# A minibinder against YjcF, step by step

Target, the putative N-acetyltransferase YjcF (possibly a single domain of it): MEVIIGKSSDLIEKAHAIRYQVFTVEQNIPNDLDFDGLDGIATHVLVVENNQSIATARLNINSDGYSVMARVAVIEEYRGYGVASIVVKALIEYAQKQGVQLIEIHAHTYLRSFYERFGFVYIQEVEVVGEHQLIEMHYPVADITNL

Starting design, a 67-residue minibinder: RELKEASYNNYGGLYMFRFSDGREAVMFLESKEEADDLLAAVKADDREEFLRLFEEAREENKKKYGI

This is the structural model for those sequences.
């Protein structure tokens, strides 16, 4: 299992293929909601197993040390093993190396306990996407590393 | 191909099992107790129990989290 982090067009293209399958085909999220114009400037993670791209996520870092992790997706065949945990861990470590101060996510409510195990903290309910209530959670990178 | 020895490390509920022959397995587990049960099956050389526990954990994760 290989983890790749970067901004290359090839990596973005593979990330889009996973997101199309997971968000558009499986979850019926309109493609124009998935594509919000940030992919070209964001950092992407890709997980590869047996020459297959199996998982992705995105980290958009802005100039104030604030970041947003989004678009966490794992193809169905590879769900349940912990591949999403590999993705989240990789982006947290990357954010720490980049000097990011905070990571924000909007996650489905049923993922609250999953993200809490990494150290994300629940903040509030936010938008509804499709039939799913989303919640805002924060990983306080600076507070964990600021000793 | 014996399963008698393995160890794990844990990060955010992700348990990474490394076997004495160099093979690796990964699983998201709700508790350390589940990881210890998997290692107990390794120590007992009980491949069927290990695979049963491993697949049970995977199916629970898919049902609960979908990822």
């Amino acid at each position: 299992m290989e983890v790749i982090i970067g901004k290359s067009s090839d990596l973005i293209e593979k990330a889009h293929a996973i997101r199309y399958q997971v968000f558009t085909v499986e979850q019926n999220i309109p493609n124009d909601l998935d594509f919000d114009g940030l992919d070209g400037i964001a950092t992407h993670v890709l997980v590869v197993e047996n020459n297959q791209s199996i998982a992705t996520a995105r980290l958009n870092i802005n100039s104030d040390g604030y970041s947003v992790m989004a678009r966490v997706a794992v193809i169905e065949e590879y769900r349940g093993y912990g591949v999403a945990s590999i993705v989240v861990k990789a982006l947290i470590e990357y954010a720490q190396k980049q000097g990011v101060q905070l990571i924000e996510i909007h996650a489905h409510t049923y993922l609250r306990s999953f993200y809490e195990r990494f150290g994300f903290v629940y903040i509030q309910e936010v938008e509804v996407v499709g039939e799913h209530q989303l919640i805002e959670m924060h990983y306080p990178v600076a507070d964990i590393t600021n000793l | 191909r014996e399963l008698k020895e393995a160890s794990y490390n844990n990060y955010g509920g992700l348990y990474m099992f490394r076997f004495s022959d160099g093979r690796e397995a990964v699983m998201f587990l709700e508790s350390k107790e589940e990881a210890d049960d998997l290692l107990a099956a390794v120590k007992a050389d009980d491949r069927e129990e290990f695979l049963r526990l491993f697949e049970e954990a995977r199916e629970e994760n898919k049902k609960k989290y979908g990822i």

The site on the target comprised a loop from E76 to G82, the following helix carrying V83 to I86 and K89, and a second helical stretch carrying Y110, L111, S113, F114, R117 and F118. The binder approached it with its strands, their adjoining loops, its second helix and its tail.

Nothing was measured in a lab; every structure and every effect described here was a computed prediction. A script chose the substitutions, always in the binder, and each step was made on and compared with the working design, the best so far.

## The second helix and the target loop

Step 1 combined R58→L and Y65→F and gave a much poorer predicted binder. Binder R58 had hydrogen-bonded to the backbone of target E77 and R79 and to Y81, while lying against G80 and Y81. Binder Y65 had rested on target L111 and F114 and hydrogen-bonded to S113. The variant could not be placed with confidence. Neither new side chain can donate a hydrogen bond, a plausible cause, though the two losses could not be separated.

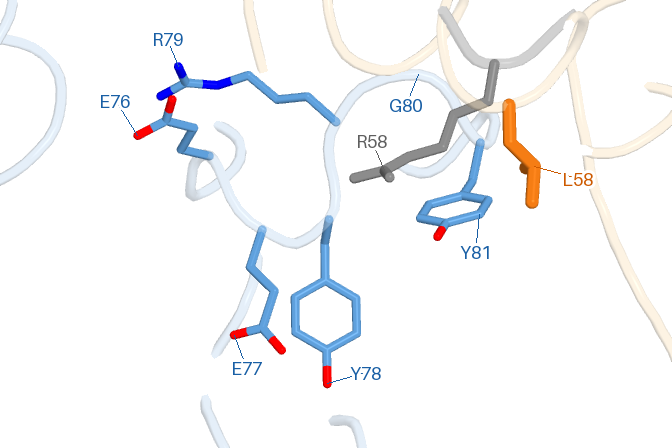
R58→L overlaid on the earlier pose beside target E76 to Y81, with the old side chain gray, the new one orange and target residues blue. Here and below, any dashes link polar atoms that lie close in one sampled model; the text counts only contacts that most of the models share.

In step 2, E30→W with R58→Y left the design far less likely to bind, by the model, and without a reliable pose. Binder E30 had only grazed target R117. Tyrosine at 58 offered one hydroxyl in place of a guanidinium group, probably too little to engage several points on the target loop.

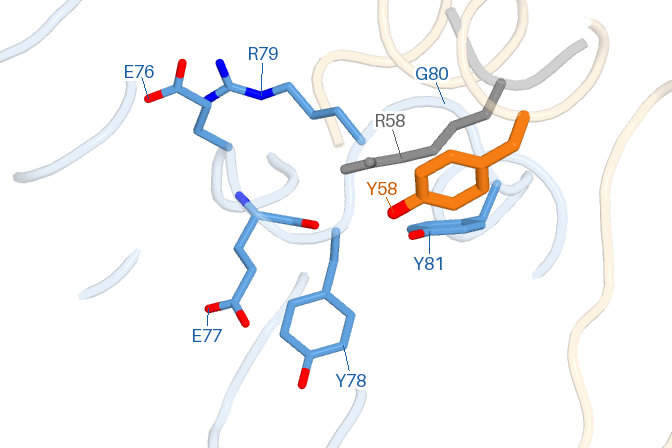
R58→Y overlaid on the earlier pose, with target E76 to Y81.

Step 3, made of F28→Y, K64→F and Y65→L, was predicted to be strongly deleterious. Binder F28 had paired its backbone with target Y81 and set its ring against F114 and R117, whereas K64 had merely brushed target Y110 and S113. No dependable complex emerged. An extra hydroxyl at 28 or the loss of the tyrosine at 65 could each have disturbed the packing around target F114.

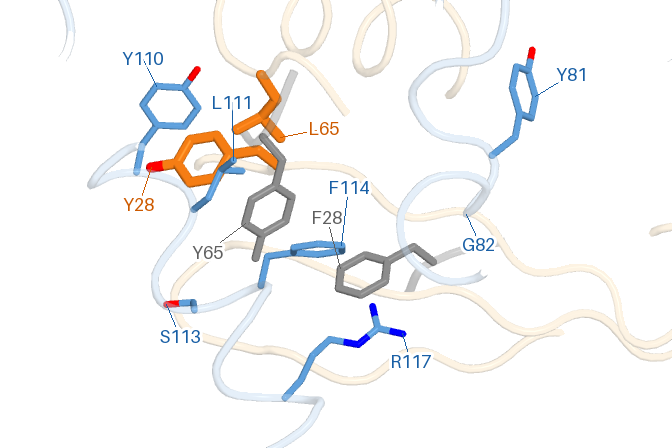
Y65→L and F28→Y near target Y81, L111, S113, F114 and R117.

## The strands and loops facing the target helices

Step 4 introduced Y11→E and V26→M, yielding a better predicted binder that became the working design. Binder Y11 had leaned on target K89; glutamate kept that contact and added a salt bridge. V26 had scarcely reached target Y81, but the longer, flexible methionine settled against Y81, G82, V83 and I86. Binder M27 lost its backbone hydrogen bond to target Y81. Charge pairing and fuller hydrophobic packing were both reasonable explanations for the net gain.

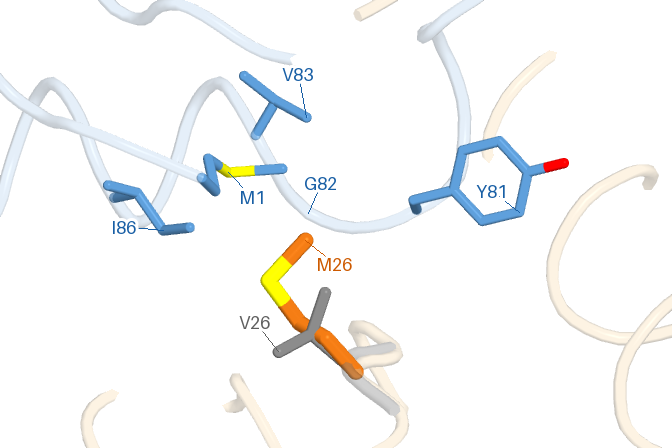
V26→M among target M1, Y81, G82, V83 and I86.

With G12→T, L14→I and D37→A, step 5 was much less likely to bind, by the model. Binder G12 had been at the fringe of target R117 and F118, L14 had lain on G82 and S85, and D37 had no persistent contact. The new pose was uncertain, and the old contacts did not single out a cause.

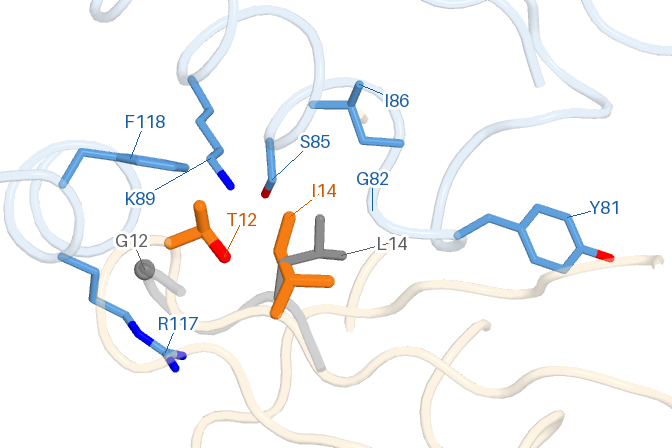
L14→I and G12→T, with target G82, S85, I86, K89, R117 and F118.

Step 6 brought together E5→S, N10→E and G12→T, and its predicted effect was strongly deleterious. Neither binder E5 nor N10 had held steadily to the target, and G12 had touched it only lightly, yet the model found no convincing arrangement. A change in the shape of the binder loop was possible but unconfirmed.

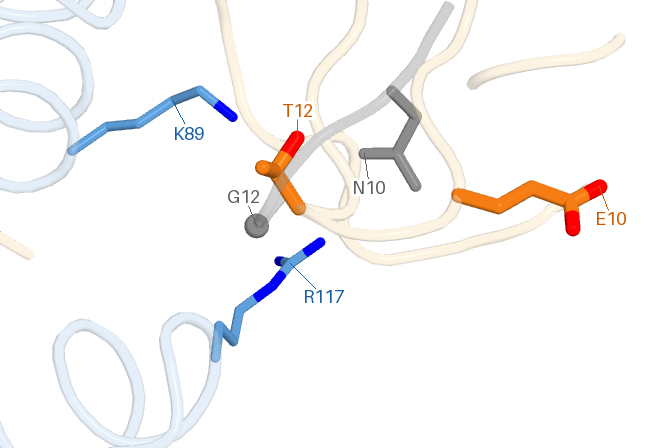
G12→T and N10→E with target K89 and R117.

Step 7 tried N10→E and G12→T alongside D45→N and produced a far poorer predicted binder, again with no trustworthy pose. Binder D45 had made no lasting contact with the target. Suspicion fell on the loop pair shared with step 6, without distinguishing between its members.

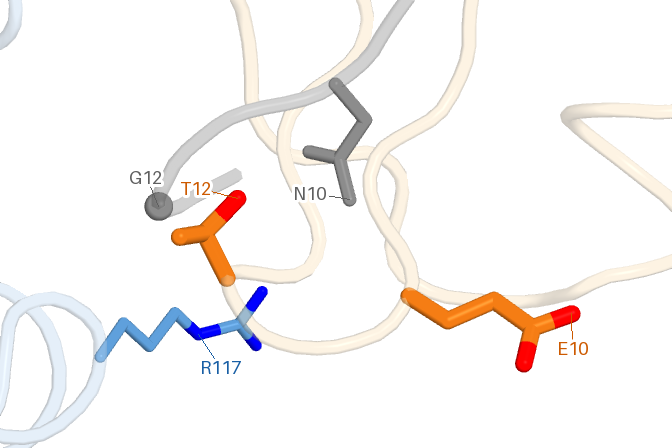
G12→T and N10→E with target R117.

In step 8, L14→I, A35→G and R47→M made the design far more likely to bind, by the model, and all three entered the working design. I14 lay on target G82 and S85 just as leucine had, and binder positions 35 and 47 had no steady contact before or after. The differences appeared elsewhere. Binder Y8 and the N10 backbone gained hydrogen bonds to target R117, the G12 backbone gained one to S85, and L29 gave up its backbone bond to R117. This suggested a subtle reseating of the binder, attributable to no single substitution. It also showed that L14→I, part of step 5, could be accommodated.

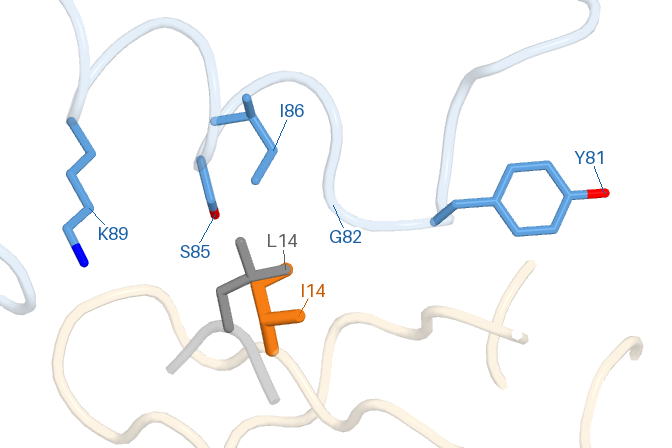
L14→I beside target Y81, G82, S85, I86 and K89.

The step 9 set, E5→S, A25→P and L29→V, was predicted to be highly deleterious. Of the original residues only binder L29 had reached the target, glancing off R117. The variant had no reliable placement. Proline lacks a backbone NH and generally suits strands poorly, so P25 may have distorted the strand carrying binder M26 and F28.

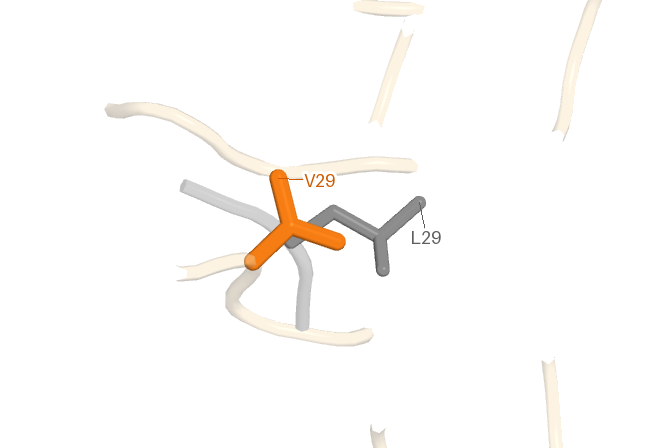
L29→V, with no target residue near enough to be drawn.

## The polar contacts and the aromatic patch

Step 10 paired G12→R with R58→K and was a much poorer predicted binder, whose pose stayed unresolved. In the working design, binder R58 bonded to the backbone of target E76, E77 and R79 as well as to Y81. Lysine kept the charge but lacked the broad, flat array of donors that probably made this possible. Arginine at 12 also put a bulky cation near target K89, where glycine had bonded to S85, so either substitution could have mattered.

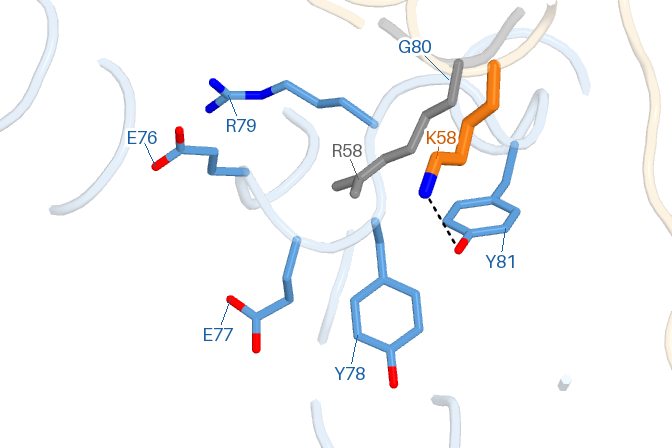
R58→K beside target E76 to Y81.

After E30→L and K62→R in step 11, the design was far less likely to bind, by the model. Binder E30 by then made a salt bridge and a backbone hydrogen bond with target R117, while K62 paired with target E76 and lay along R79. No confident complex was obtained. Leucine necessarily removed the first salt bridge, whereas arginine could in principle have kept the second, making E30→L the more obvious suspect.

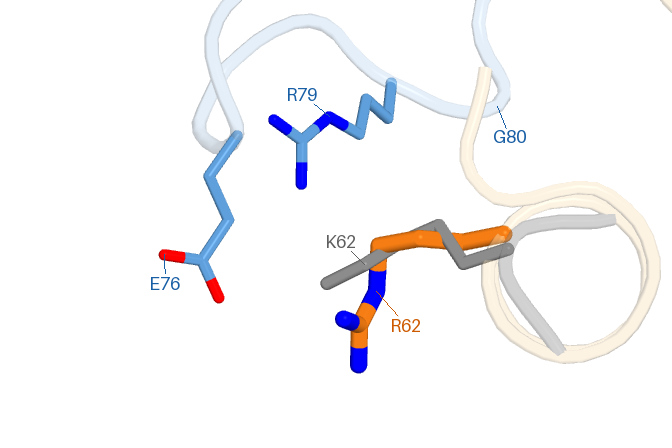
K62→R with target E76, R79 and G80.

Step 12, F54→M with Y65→V, was strongly deleterious in the prediction and left the placement in doubt. Binder F54 had packed against target Y81, and Y65 against L111 and F114. Both rings were gone, and valine was probably too short to cover that patch and could not replace the hydrogen bond to target S113.

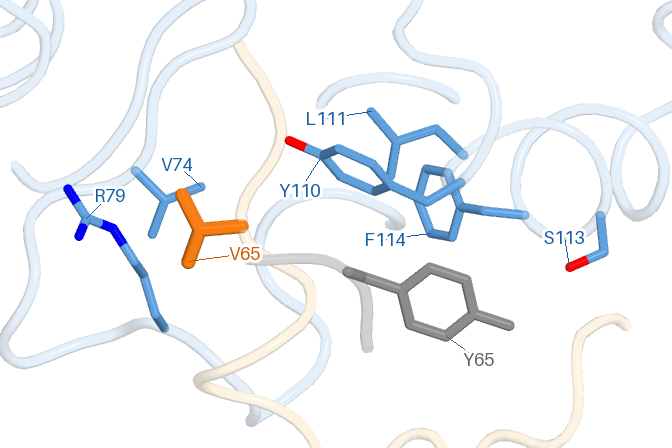
Y65→V overlaid on the earlier pose near target Y110, L111, S113 and F114.

## The surface around target Y81 and I86

Step 13 installed G12→Y and M26→F, giving a far poorer predicted binder. Y12 rested on target K89, but the backbone bond to S85 disappeared. F26 touched target M1 and I86 and no longer lay on Y81, G82 or V83. Binder N10 also lost its bond to target R117, E11 its contact with F118, and I14 its contact with G82. The two large rings may have nudged the binder out of its close fit.

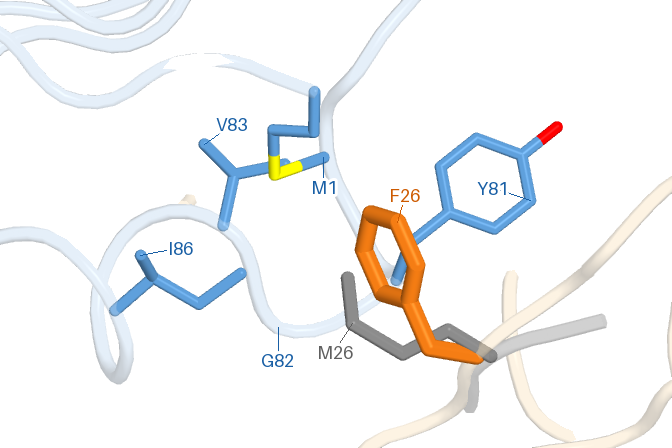
M26→F among target M1, Y81, G82, V83 and I86.

M26→K, K43→E and F54→Y made up step 14, which the model judged much less likely to bind. K26 only skimmed target Y81 and I86, consistent with a charged tip being unwelcome on the nonpolar surface methionine had covered. Y54 still packed against target Y81, and binder position 43 remained without steady contact. The salt bridge from binder E30 to target R117 was also lost.

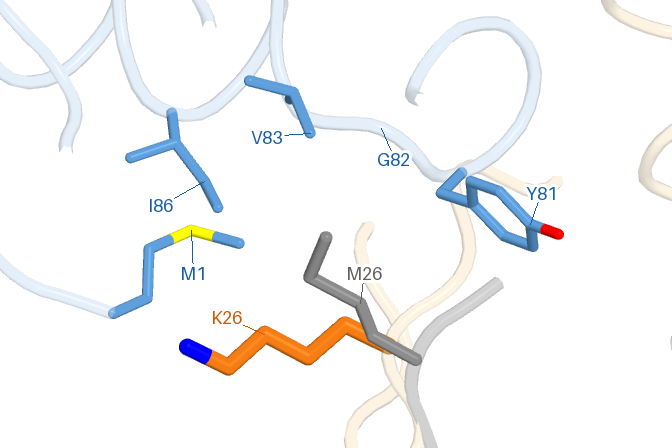
M26→K among target M1, Y81, G82, V83 and I86.

## The target helix bearing F114 and R117

Step 15 made Y8→I and Y65→T, a combination predicted to be highly deleterious, with no credible pose. Isoleucine could not supply the side-chain hydrogen bond of a tyrosine, and binder Y8 had been bonded to target R117. Threonine retained a hydroxyl at 65, but probably lacked the reach to meet target S113 while covering L111 and F114.

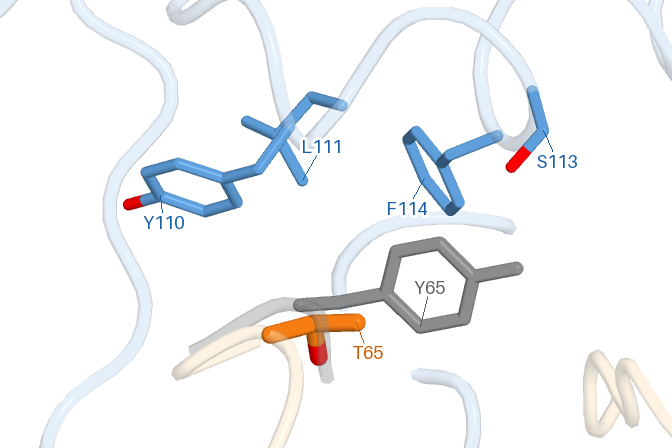
Y65→T with target Y110, L111, S113 and F114.

Step 16 combined N10→E, K64→Y and Y65→W and was a much poorer predicted binder. The backbone of binder N10 had bonded to target R117, and K64 had been marginal to target Y110. The model could not settle on a complex. Tryptophan kept an aromatic ring at 65, but its size and differently placed donor may not have suited the space tyrosine had filled. The accompanying substitutions left that unproven.

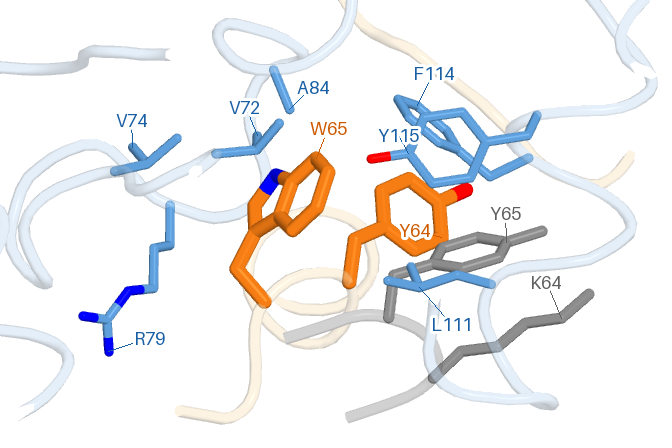
Y65→W and K64→Y overlaid on the earlier pose near target R79, A84, L111, F114 and Y115.

In step 17, G12→T and V42→A were predicted to be beneficial, and both joined the working design. T12 preserved the backbone hydrogen bond to target S85 and added packing on K89; binder position 42 had no steady contact in either form. Binder I14 traded target G82 for I86, and E11 left F118. Threonine seemed small enough to add contact without dislodging the loop. It had also appeared in steps 5 to 7, so its effect probably depended on the background or on its companions.

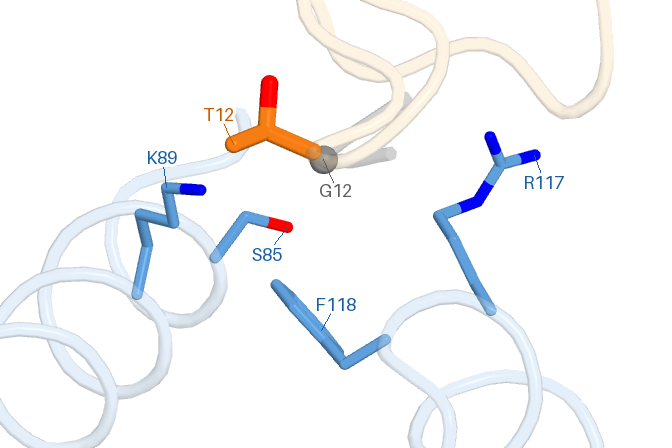
G12→T with target S85, K89, R117 and F118.

With N10→Y and F28→I, step 18 was far less likely to bind, by the model, and had no dependable pose. Binder N10 had bonded through its backbone to target R117, and F28 through its backbone to Y81. Such bonds can survive a side-chain change, but isoleucine probably could not reproduce the flat face that F28 laid against target F114 and R117.

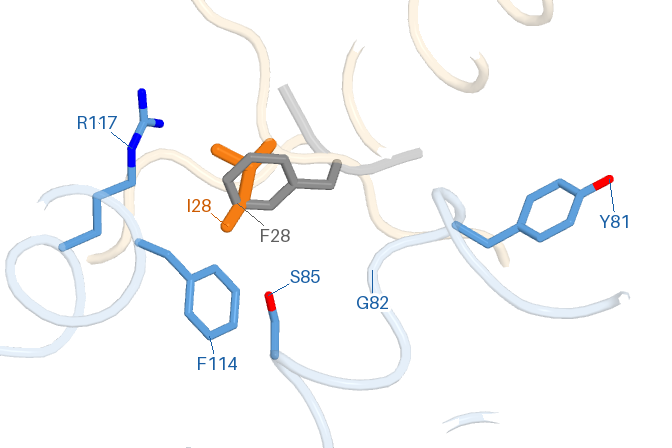
F28→I near target Y81, G82, S85, F114 and R117.

## What the predictions favored

The best design came from step 17 and carried Y11→E, G12→T, L14→I, V26→M, A35→G, V42→A and R47→M. It was a far better predicted binder than the start, with a confidently modelled interface.

Final design: RELKEASYNNETGIYMFRFSDGREAMMFLESKEEGDDLLAAAKADDMEEFLRLFEEAREENKKKYGI

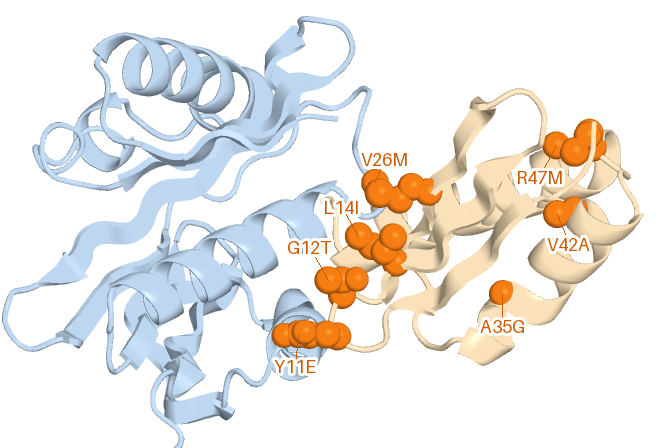
The whole final complex, with the target pale blue, the binder pale orange and side chains that differ from the start as orange spheres.

At the target loop, the predictions favored a multiple hydrogen-bond donor, binder R58, supported by K62 against target E76 and by N61 and the I67 backbone bonding to G80. Target Y81 was met by binder M27, F54 and the F28 backbone. Around target F114 they favored binder F28, I67 and Y65, whose ring and hydroxyl together served target L111, F114 and S113.

Along the target helix from V83 to K89, they favored flexible, nonpolar M26, hydrophobic I14 and compact T12 on the binder. Acidic binder residues E11 and E30 complemented target K89 and R117, with Y8 and the N10 backbone also bonding to R117.

The predictions argued against replacing binder R58, Y65, F28, E30 or N10, placing a ring or charge at 26, a large side chain at 12, or proline in the contacting strand. Because substitutions always came in groups, these were patterns across variants, firmest for the repeatedly tested R58 and Y65.